# Designing a minibinder against a staphylococcal Lrp/AsnC regulator

A phenylalanine offers its ring from a loop near the end of the target chain. The target is an Lrp/AsnC family transcriptional regulator from Staphylococcus, possibly just one domain of it.

Target sequence: MPAVRERINKLKDSGIIKNYTIDIDYSALGYDIDIIIEIVIKNNLYKDFKTFIAEQSHVAFCYRISGDSCFLFKARFKTMQDVETFIDILQKYGHTKTHFIFSETV

Starting 92-residue binder: HPELSKEEREEQRVEIRVQYFAREMYQAALANDIAKLKKAAADLKKLIPKMSKESLREHYAFFLDLAEEVRGKKEAARILLRIARDLKKAIQ

Co-folded model of the target and the binder:
Amino acid sequence: MPAVRERINKLKDSGIIKNYTIDIDYSALGYDIDIIIEIVIKNNLYKDFKTFIAEQSHVAFCYRISGDSCFLFKARFKTMQDVETFIDILQKYGHTKTHFIFSETV
Amino acid sequence: HPELSKEEREEQRVEIRVQYFAREMYQAALANDIAKLKKAAADLKKLIPKMSKESLREHYAFFLDLAEEVRGKKEAARILLRIARDLKKAIQ
């Protein structure tokens, strides 16, 4: 234990380790629906969108990307009603394109 | 402000639901879960009249490929080929 803790602390102090996290089986919690959403932000709503998305606990990650879309993010849902409600909310910020994740290949 | 017309937003909602049922069918077919596959196929069939030509073509090809992938699961493959036939008919 002490030797392992010292090695971890060295990696954290050097910045190689940024954070400690856990790997949660979200399907076991009922979150069976994973989607990827691309969004084109309209009318200078970038800061508002970034604030909004940061508050969403069901969002796994959000990246600003090149190309026609402004952001690409992954979200997890229990039901299709939750998906549709969330997509409706997103219309305030811009145009969305939704992709359902069928399976994880790697 | 809304940027999509009412018609465009409705098409988006239909496509989202089509993708959901396609995912349900994909997962059910690979798991050989015939009851889930039948239910998802029936739900997708109800959406066919509202699907765009592009979505019809994409999912037709998708279900043909999936039927080949699960060809050893005879009942699942049969269900997938049936929905593919329904999609093709709607393309005209």
């Amino acid at each position: 234990m002490p030797a392992v803790r010292e090695r971890i602390n060295k990696l954290k102090d050097s910045g190689i380790i940024k954070n400690y996290t856990i790997d949660i089986d979200y399907s076991a919690l009922g979150y069976d629906i994973d989607i990827i959403i691309e969004i084109v932000i309209k009318n200078n709503l970038y800061k508002d969108f970034k604030t909004f998305i940061a508050e969403q606990s069901h969002v796994a990650f959000c990246y600003r990307i090149s190309g026609d879309s402004c952001f690409l993010f992954k979200a997890r849902f229990k039901t299709m009603q939750d998906v549709e409600t969330f997509i409706d909310i997103l219309q305030k910020y811009g145009h969305t394109k939704t992709h359902f994740i069928f399976s994880e290949t790697v | 402000h809304p940027e999509l017309s009412k018609e465009e937003r409705e098409e988006q909602r239909v496509e989202i639901r089509v993708q959901y049922f396609a995912r349900e069918m994909y997962q059910a077919a690979l798991a050989n879960d015939i009851a889930k596959l039948k239910k998802a196929a029936a739900d997708l069939k109800k959406l066919i009249p509202k699907m765009s030509k592009e979505s019809l073509r994409e999912h037709y090809a998708f279900f043909l490929d999936l039927a080949e992938e699960v060809r050893g699961k005879k009942e699942a493959a049969r269900i997938l080929l049936r929905i593919a036939r329904d999609l093709k008919k709607a393309i005209q």

That phenylalanine is F102. The site also includes strand residues H95 to F100 and a helix bearing acidic E84 and D88. The binder meets it mainly through helix 1, with help from its N-terminal loop and helix 3. All structures and outcomes here are computed, and none has been measured. Each trial mutates the running best binder and is compared with it.

## Trial 1: H1P, K38R, H59W

What happens when the N-terminus, helix 2 and helix 3 change together?

Prediction: a gain, making this the running best. H1 only grazed the target's K42, whereas P1 rests against its V40 and H95. W59 reaches the target's F102, which H59 did not, and position 38 stays out of contact. Added nonpolar contact at both ends plausibly helps, though no mutation is isolated.

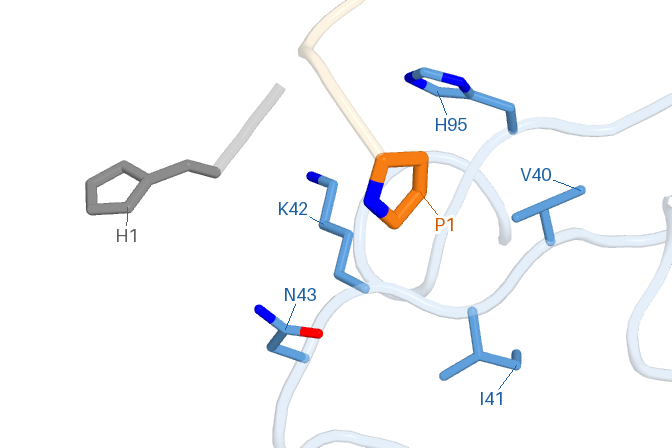
H1P near target V40, K42 and H95, with the old binder overlaid on the new pose, the old side chain gray, the new orange and target residues blue. Dashes in these pictures mark polar contacts in a single prediction; a bond that most other predictions lack is treated as absent in the text.

## Trial 2: E3D, E24N

What comes of shortening one acid and neutralizing another?

Prediction: a gain, and both mutations join the running best. In the loop, D3 keeps E3's salt bridge to the target's K42. Position 24 in helix 1 has no steady contact either way, and binder Y26 loses its hydrogen bond to target S103. The contacts do not explain the improvement.

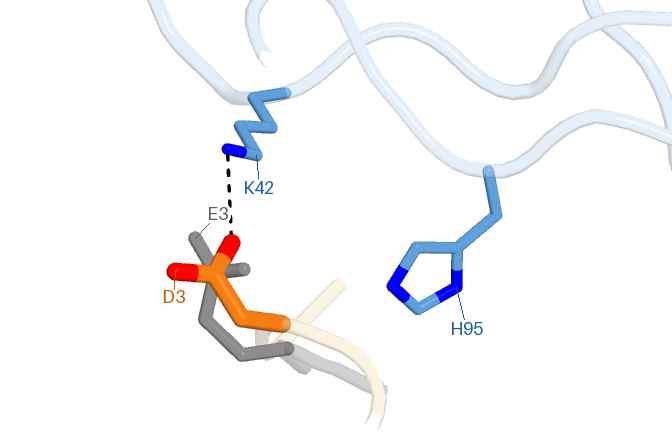
E3D beside target K42 and H95.

## Trial 3: Q12Y, R23F

Can helix 1 take aromatic rings at these polar positions?

Prediction: a loss. Y12 retains hydrogen bonding to the target's T96 and adds its I87 and T98. F23 lies against target F100 to F102 but cannot make arginine's hydrogen bond to the D32 backbone. Binder R9 also loses its salt bridge to target D88, so lost polar links may outweigh the new packing.

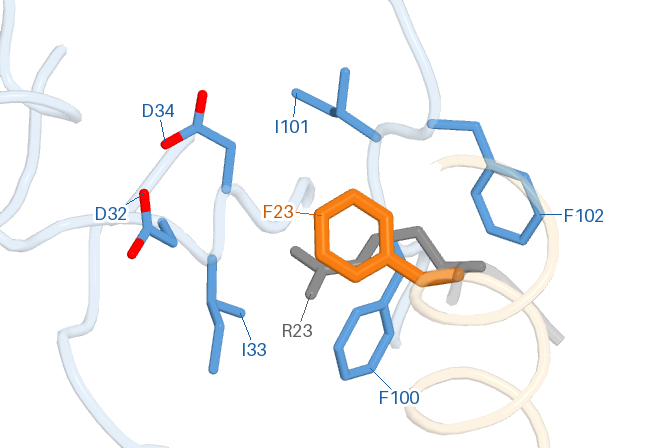
R23F among target D32 and F100 to F102.

## Trial 4: R23E, W59L

How does a charge reversal in helix 1 fare alongside a smaller residue in helix 3?

Prediction: the loss is large. E23 gives up the bond to the target's D32 backbone and places negative charge near acidic D32 and D34, probably unfavorably. L59 no longer reaches the target's F102.

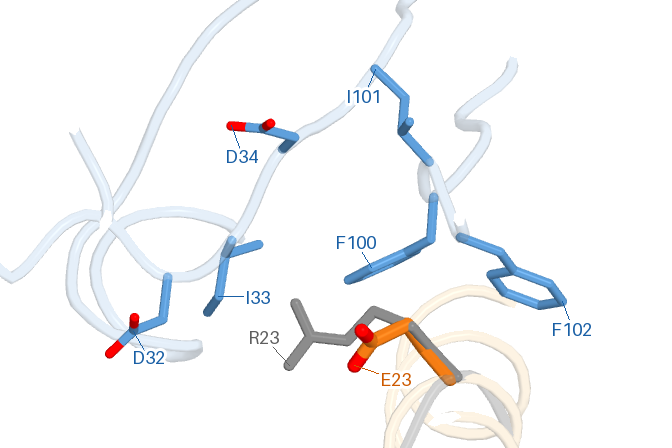
R23E near target D32, D34 and F102.

## Trial 5: I16L, R17K, Q27R

Do these three helix 1 substitutions matter?

Prediction: little change, and the running best stands. L16 keeps the target's I87 and T98 but leaves F100, and K17 loses the salt bridge to target E84. R27 preserves glutamine's hydrogen bond to the target's F102 backbone and adds a salt bridge to D32, possibly offsetting those losses.

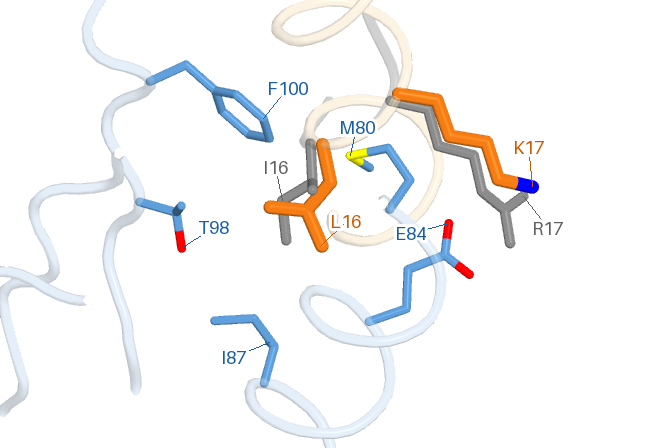
I16L and R17K facing target E84, I87, T98 and F100.

## Trial 6: R9Y, R23Y

Can tyrosine stand in for two helix 1 arginines?

Prediction: a large loss. Y9 trades the salt bridge to target D88 for a hydrogen bond and leaves Q91. Y23 reproduces arginine's contacts, including the bond to the target's D32 backbone. Both sit near acids, so the missing positive charge is a likely cause.

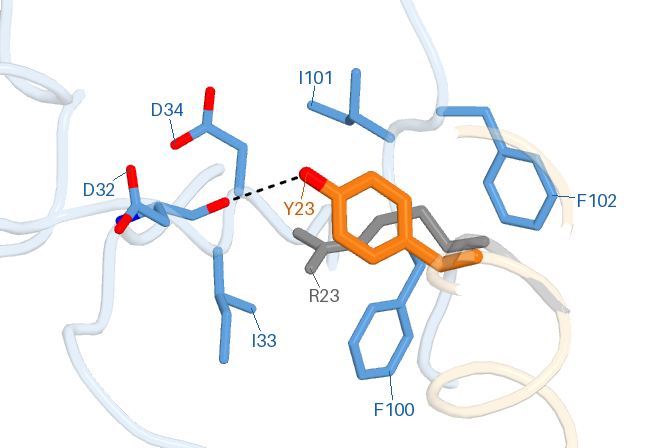
R23Y beside target D32, I101 and F102.

## Trial 7: L4Q, E15Y, I16T

What if two hydrophobic residues turn polar and an acid turns aromatic?

Prediction: a loss results. Q4 still meets the target's H95, and Y15, replacing a noncontacting residue, merely brushes T98. T16 keeps target F100 but loses I87 and T98, suggesting that threonine is too small or polar for this patch.

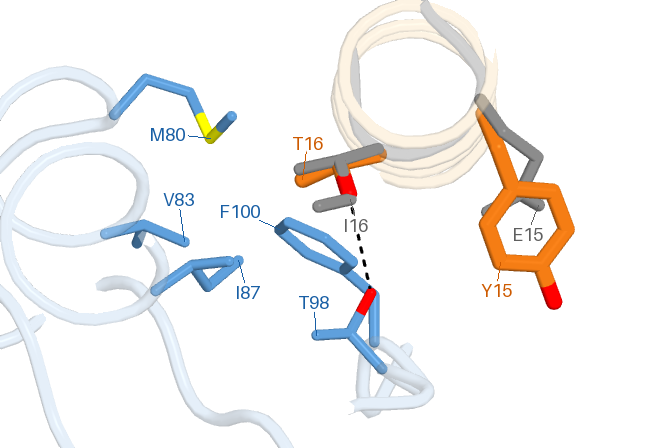
I16T and E15Y near target I87, T98 and F100.

## Trial 8: Q19V, Q27F

Can hydrophobic side chains replace two helix 1 glutamines?

Prediction: the pair brings a large loss. V19 still touches the target's F100 and F27 its F102, but the hydrogen bonds to the backbone of T98, F100 and F102 disappear. Exposed backbone needs polar partners, which these side chains cannot supply.

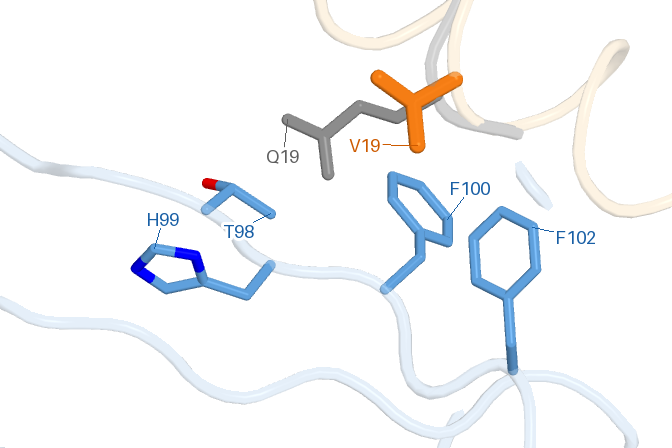
Q19V alongside target T98 to F100.

## Trial 9: R9I, I16V, Y20R

What follows from altering three positions along one face of helix 1?

Prediction: a large loss, with no reliable pose from which to read new contacts. Previously, R9 paired with the target's D88, I16 met I87, T98 and F100, and Y20 covered I33, M80 and F100. Disturbing a salt bridge and the hydrophobic center together may be too much.

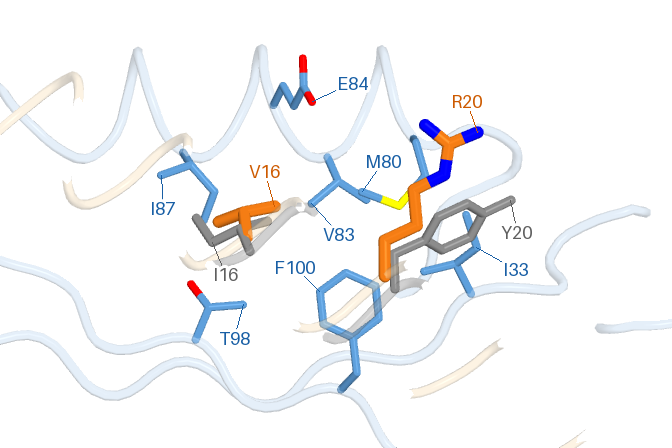
I16V and Y20R with target I33, M80, I87 and F100.

## Trial 10: R9F, A22P

How does helix 1 respond to a phenylalanine and a proline?

Prediction: with a large loss. F9 lies against the target's D88 without pairing with its charge, and the binder's N-terminal loop loses several contacts. P22, like alanine, hardly reaches target F102, but proline may distort the helix.

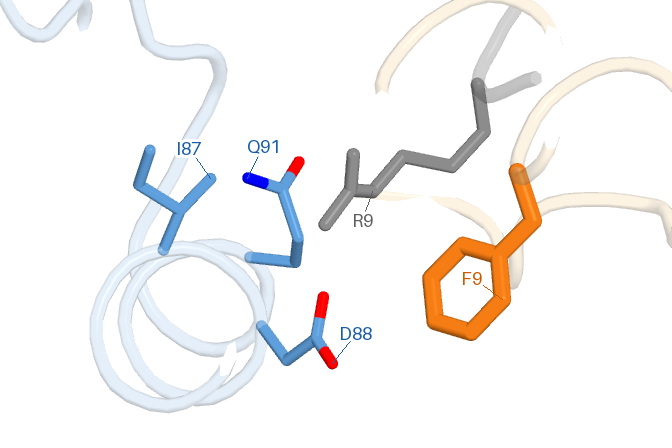
R9F near target D88 and Q91.

## Trial 11: Y20Q, Y26M

Can flexible side chains replace two helix 1 tyrosines?

Prediction: a large loss follows. Q20 keeps the target's M80 and F100 but loses I33. M26 still meets target F102, although binder Q27 loses its backbone bond there. Broad rings probably cover these nonpolar surfaces better.

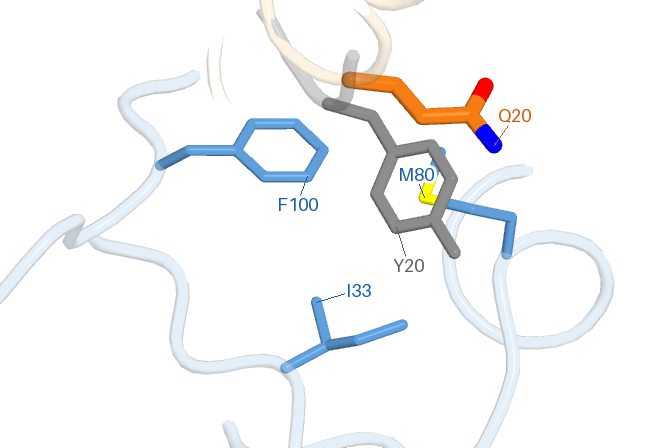
Y20Q facing target I33, M80 and F100.

## Trial 12: I16N, R23W, Q27F

What if helix 1 exchanges a hydrophobe for an amide and gains two rings?

Prediction: the design takes a large loss. N16 only skims the target's I87, T98 and F100. W23 and F27 touch target F102 but forfeit the backbone bonds to D32 and F102, and binder Q19 loses its backbone bonds too. Central packing and polar anchoring both appear to suffer.

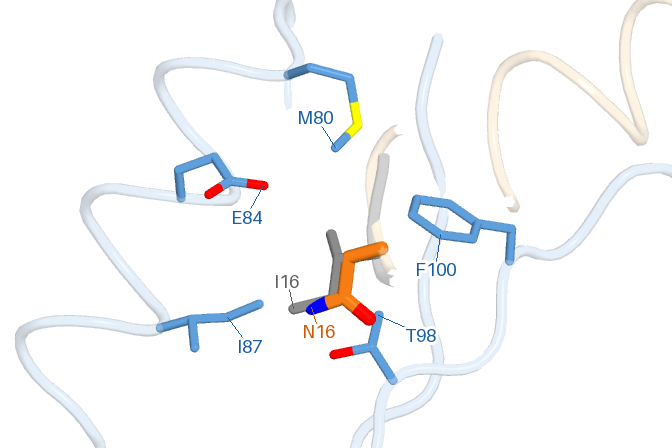
I16N near target I87, T98 and F100.

## Trial 13: R13Y, E15K, F62W

What do two larger rings and a charge reversal in helices 1 and 3 do?

Prediction: they bring a large loss. Y13 touches the target's E84 and replaces the D88 salt bridge with a hydrogen bond. K15 makes no steady contact, and W62 keeps target F102. The lost charge pair is a suspect, though tryptophan's bulk could contribute.

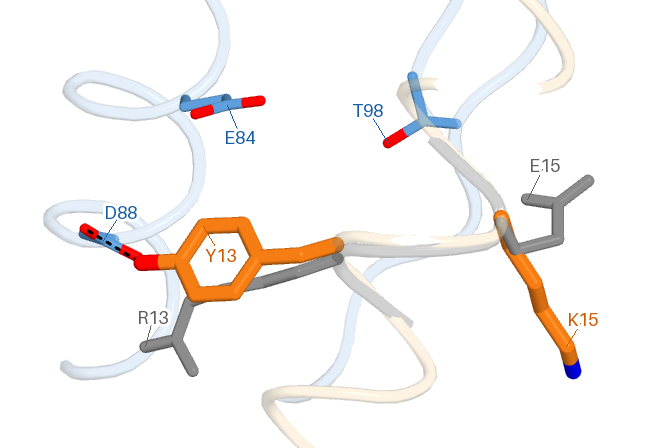
R13Y and E15K near target E84, D88 and T98.

## Trial 14: P1L, L4W, E15M

How does a more hydrophobic N-terminal region fare?

Prediction: essentially no change, so nothing is carried forward. L1 keeps proline's partners and adds target G94, while W4 extends from target H95 to Q91 and T96. M15 stays out of contact. Binder Q12 loses its hydrogen bonds to target T96, perhaps canceling the extra packing.

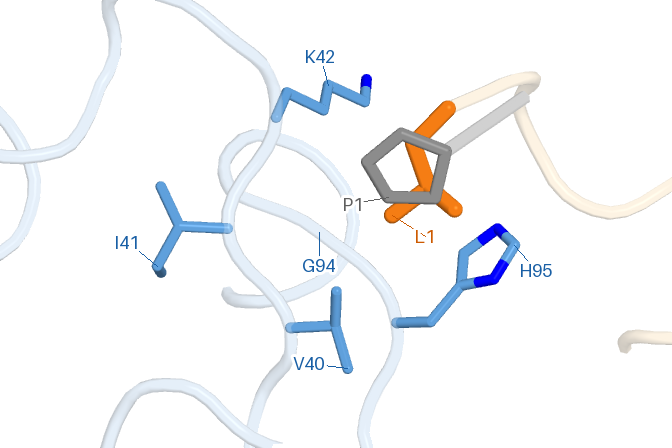
P1L beside target V40, K42, G94 and H95.

## Trial 15: P1H, F62L

What if histidine returns to the N-terminus and helix 3 gives up a ring?

Prediction: a loss. H1 keeps the target's H95 but leaves V40 and K42. L62 still touches target F102, though it cannot offer aromatic packing. Either mutation could be responsible.

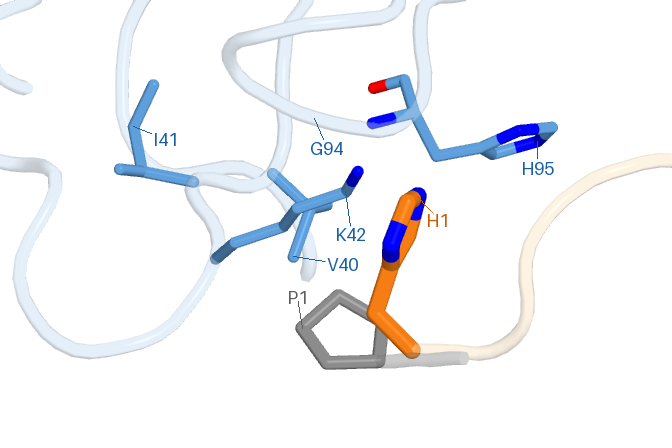
P1H near target V40, K42 and H95.

## Trial 16: R9L, Q12T, R23V

Can shorter, uncharged residues serve along helix 1?

Prediction: the outcome is a large loss. L9 keeps the target's Q91 but loses the D88 salt bridge, and T12 no longer reaches T96. V23 touches target F100 to F102 without bonding to D32. Nonpolar contact seems a poor substitute for these polar links.

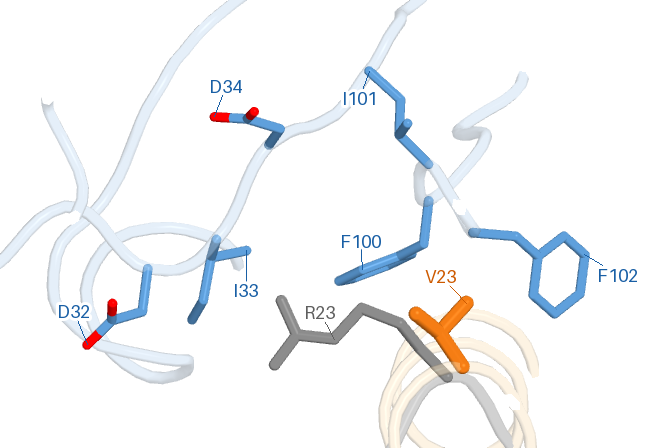
R23V among target D32 and F100 to F102.

## Trial 17: E15R, A22I

What do a charge reversal and a bulkier hydrophobe in helix 1 change?

Prediction: neither gain nor loss to speak of, and the running best stays. R15, like glutamate, has no steady partner. I22 firms up alanine's faint contact with the target's F102, but that ring, already met by binder Y26, W59 and F62, may have little more to offer.

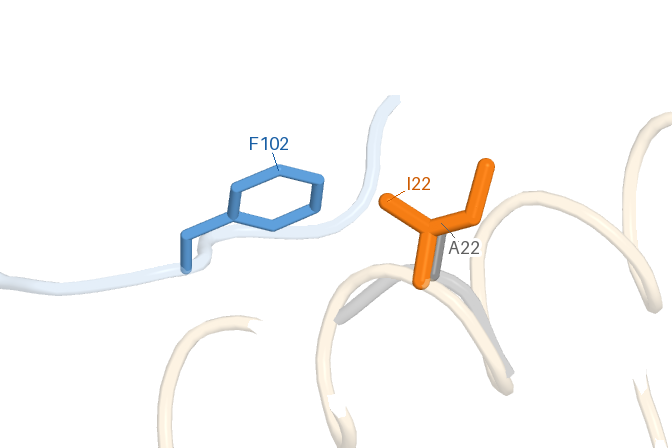
A22I beside target F102.

## Trial 18: P1V, A22L, Q27M

How do three nonpolar substitutions in the loop and helix 1 fare?

Prediction: a loss. V1 keeps the target's H95 but leaves V40 and K42. L22 makes no steady contact, and M27 cannot replace glutamine's bond to the target's F102 backbone. Binder W59 also slips off that ring, so both ends of the interface appear looser.

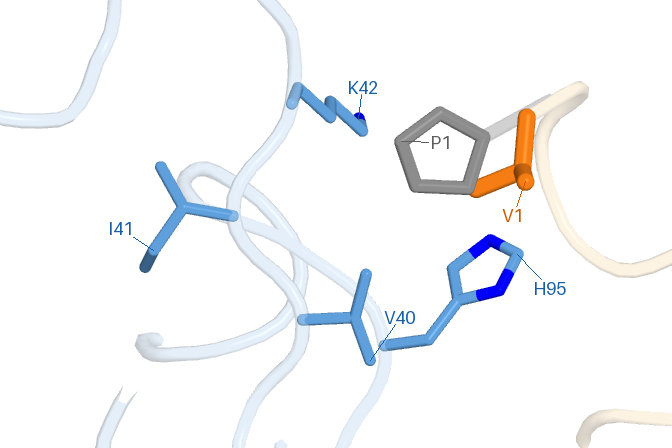
P1V near target V40, K42 and H95.

## What this target wants

The overall best is the trial 2 design, carrying H1P, E3D, E24N, K38R and H59W. It shows a large predicted gain over the start and a confidently modelled interface.

Final sequence: PPDLSKEEREEQRVEIRVQYFARNMYQAALANDIAKLRKAAADLKKLIPKMSKESLREWYAFFLDLAEEVRGKKEAARILLRIARDLKKAIQ

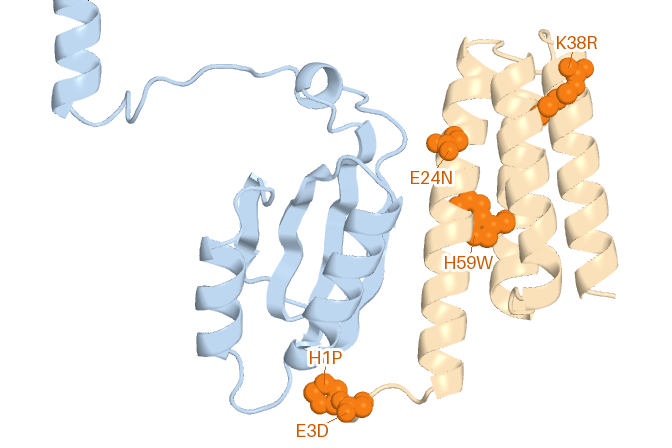
The final complex, with the target pale blue, the binder pale orange and side chains that differ from the start as orange spheres.

Because mutations came in groups, preferences at single positions are inferences. The predictions favor a nonpolar center: isoleucine or leucine at binder position 16 against target I87 and T98, and Y20 over target I33, M80 and F100. They also favor aromatic binder residues at 26, 59 and 62 around the target's F102.

Around that center, they favor arginines at binder positions 9 and 13 for target D88, and at 23 near target D32. Binder Q19 and either glutamine or arginine at 27 supply hydrogen bonds to the target's backbone. At the N-terminus, proline or leucine covers target V40, K42 and H95, with D3 pairing with K42. Binder position 15 offers little contact.

The predictions disfavor removing the positive charge at 9, 13 or 23, trading backbone hydrogen bonds for hydrophobic bulk, making 16 or 20 smaller or more polar, and placing proline within helix 1.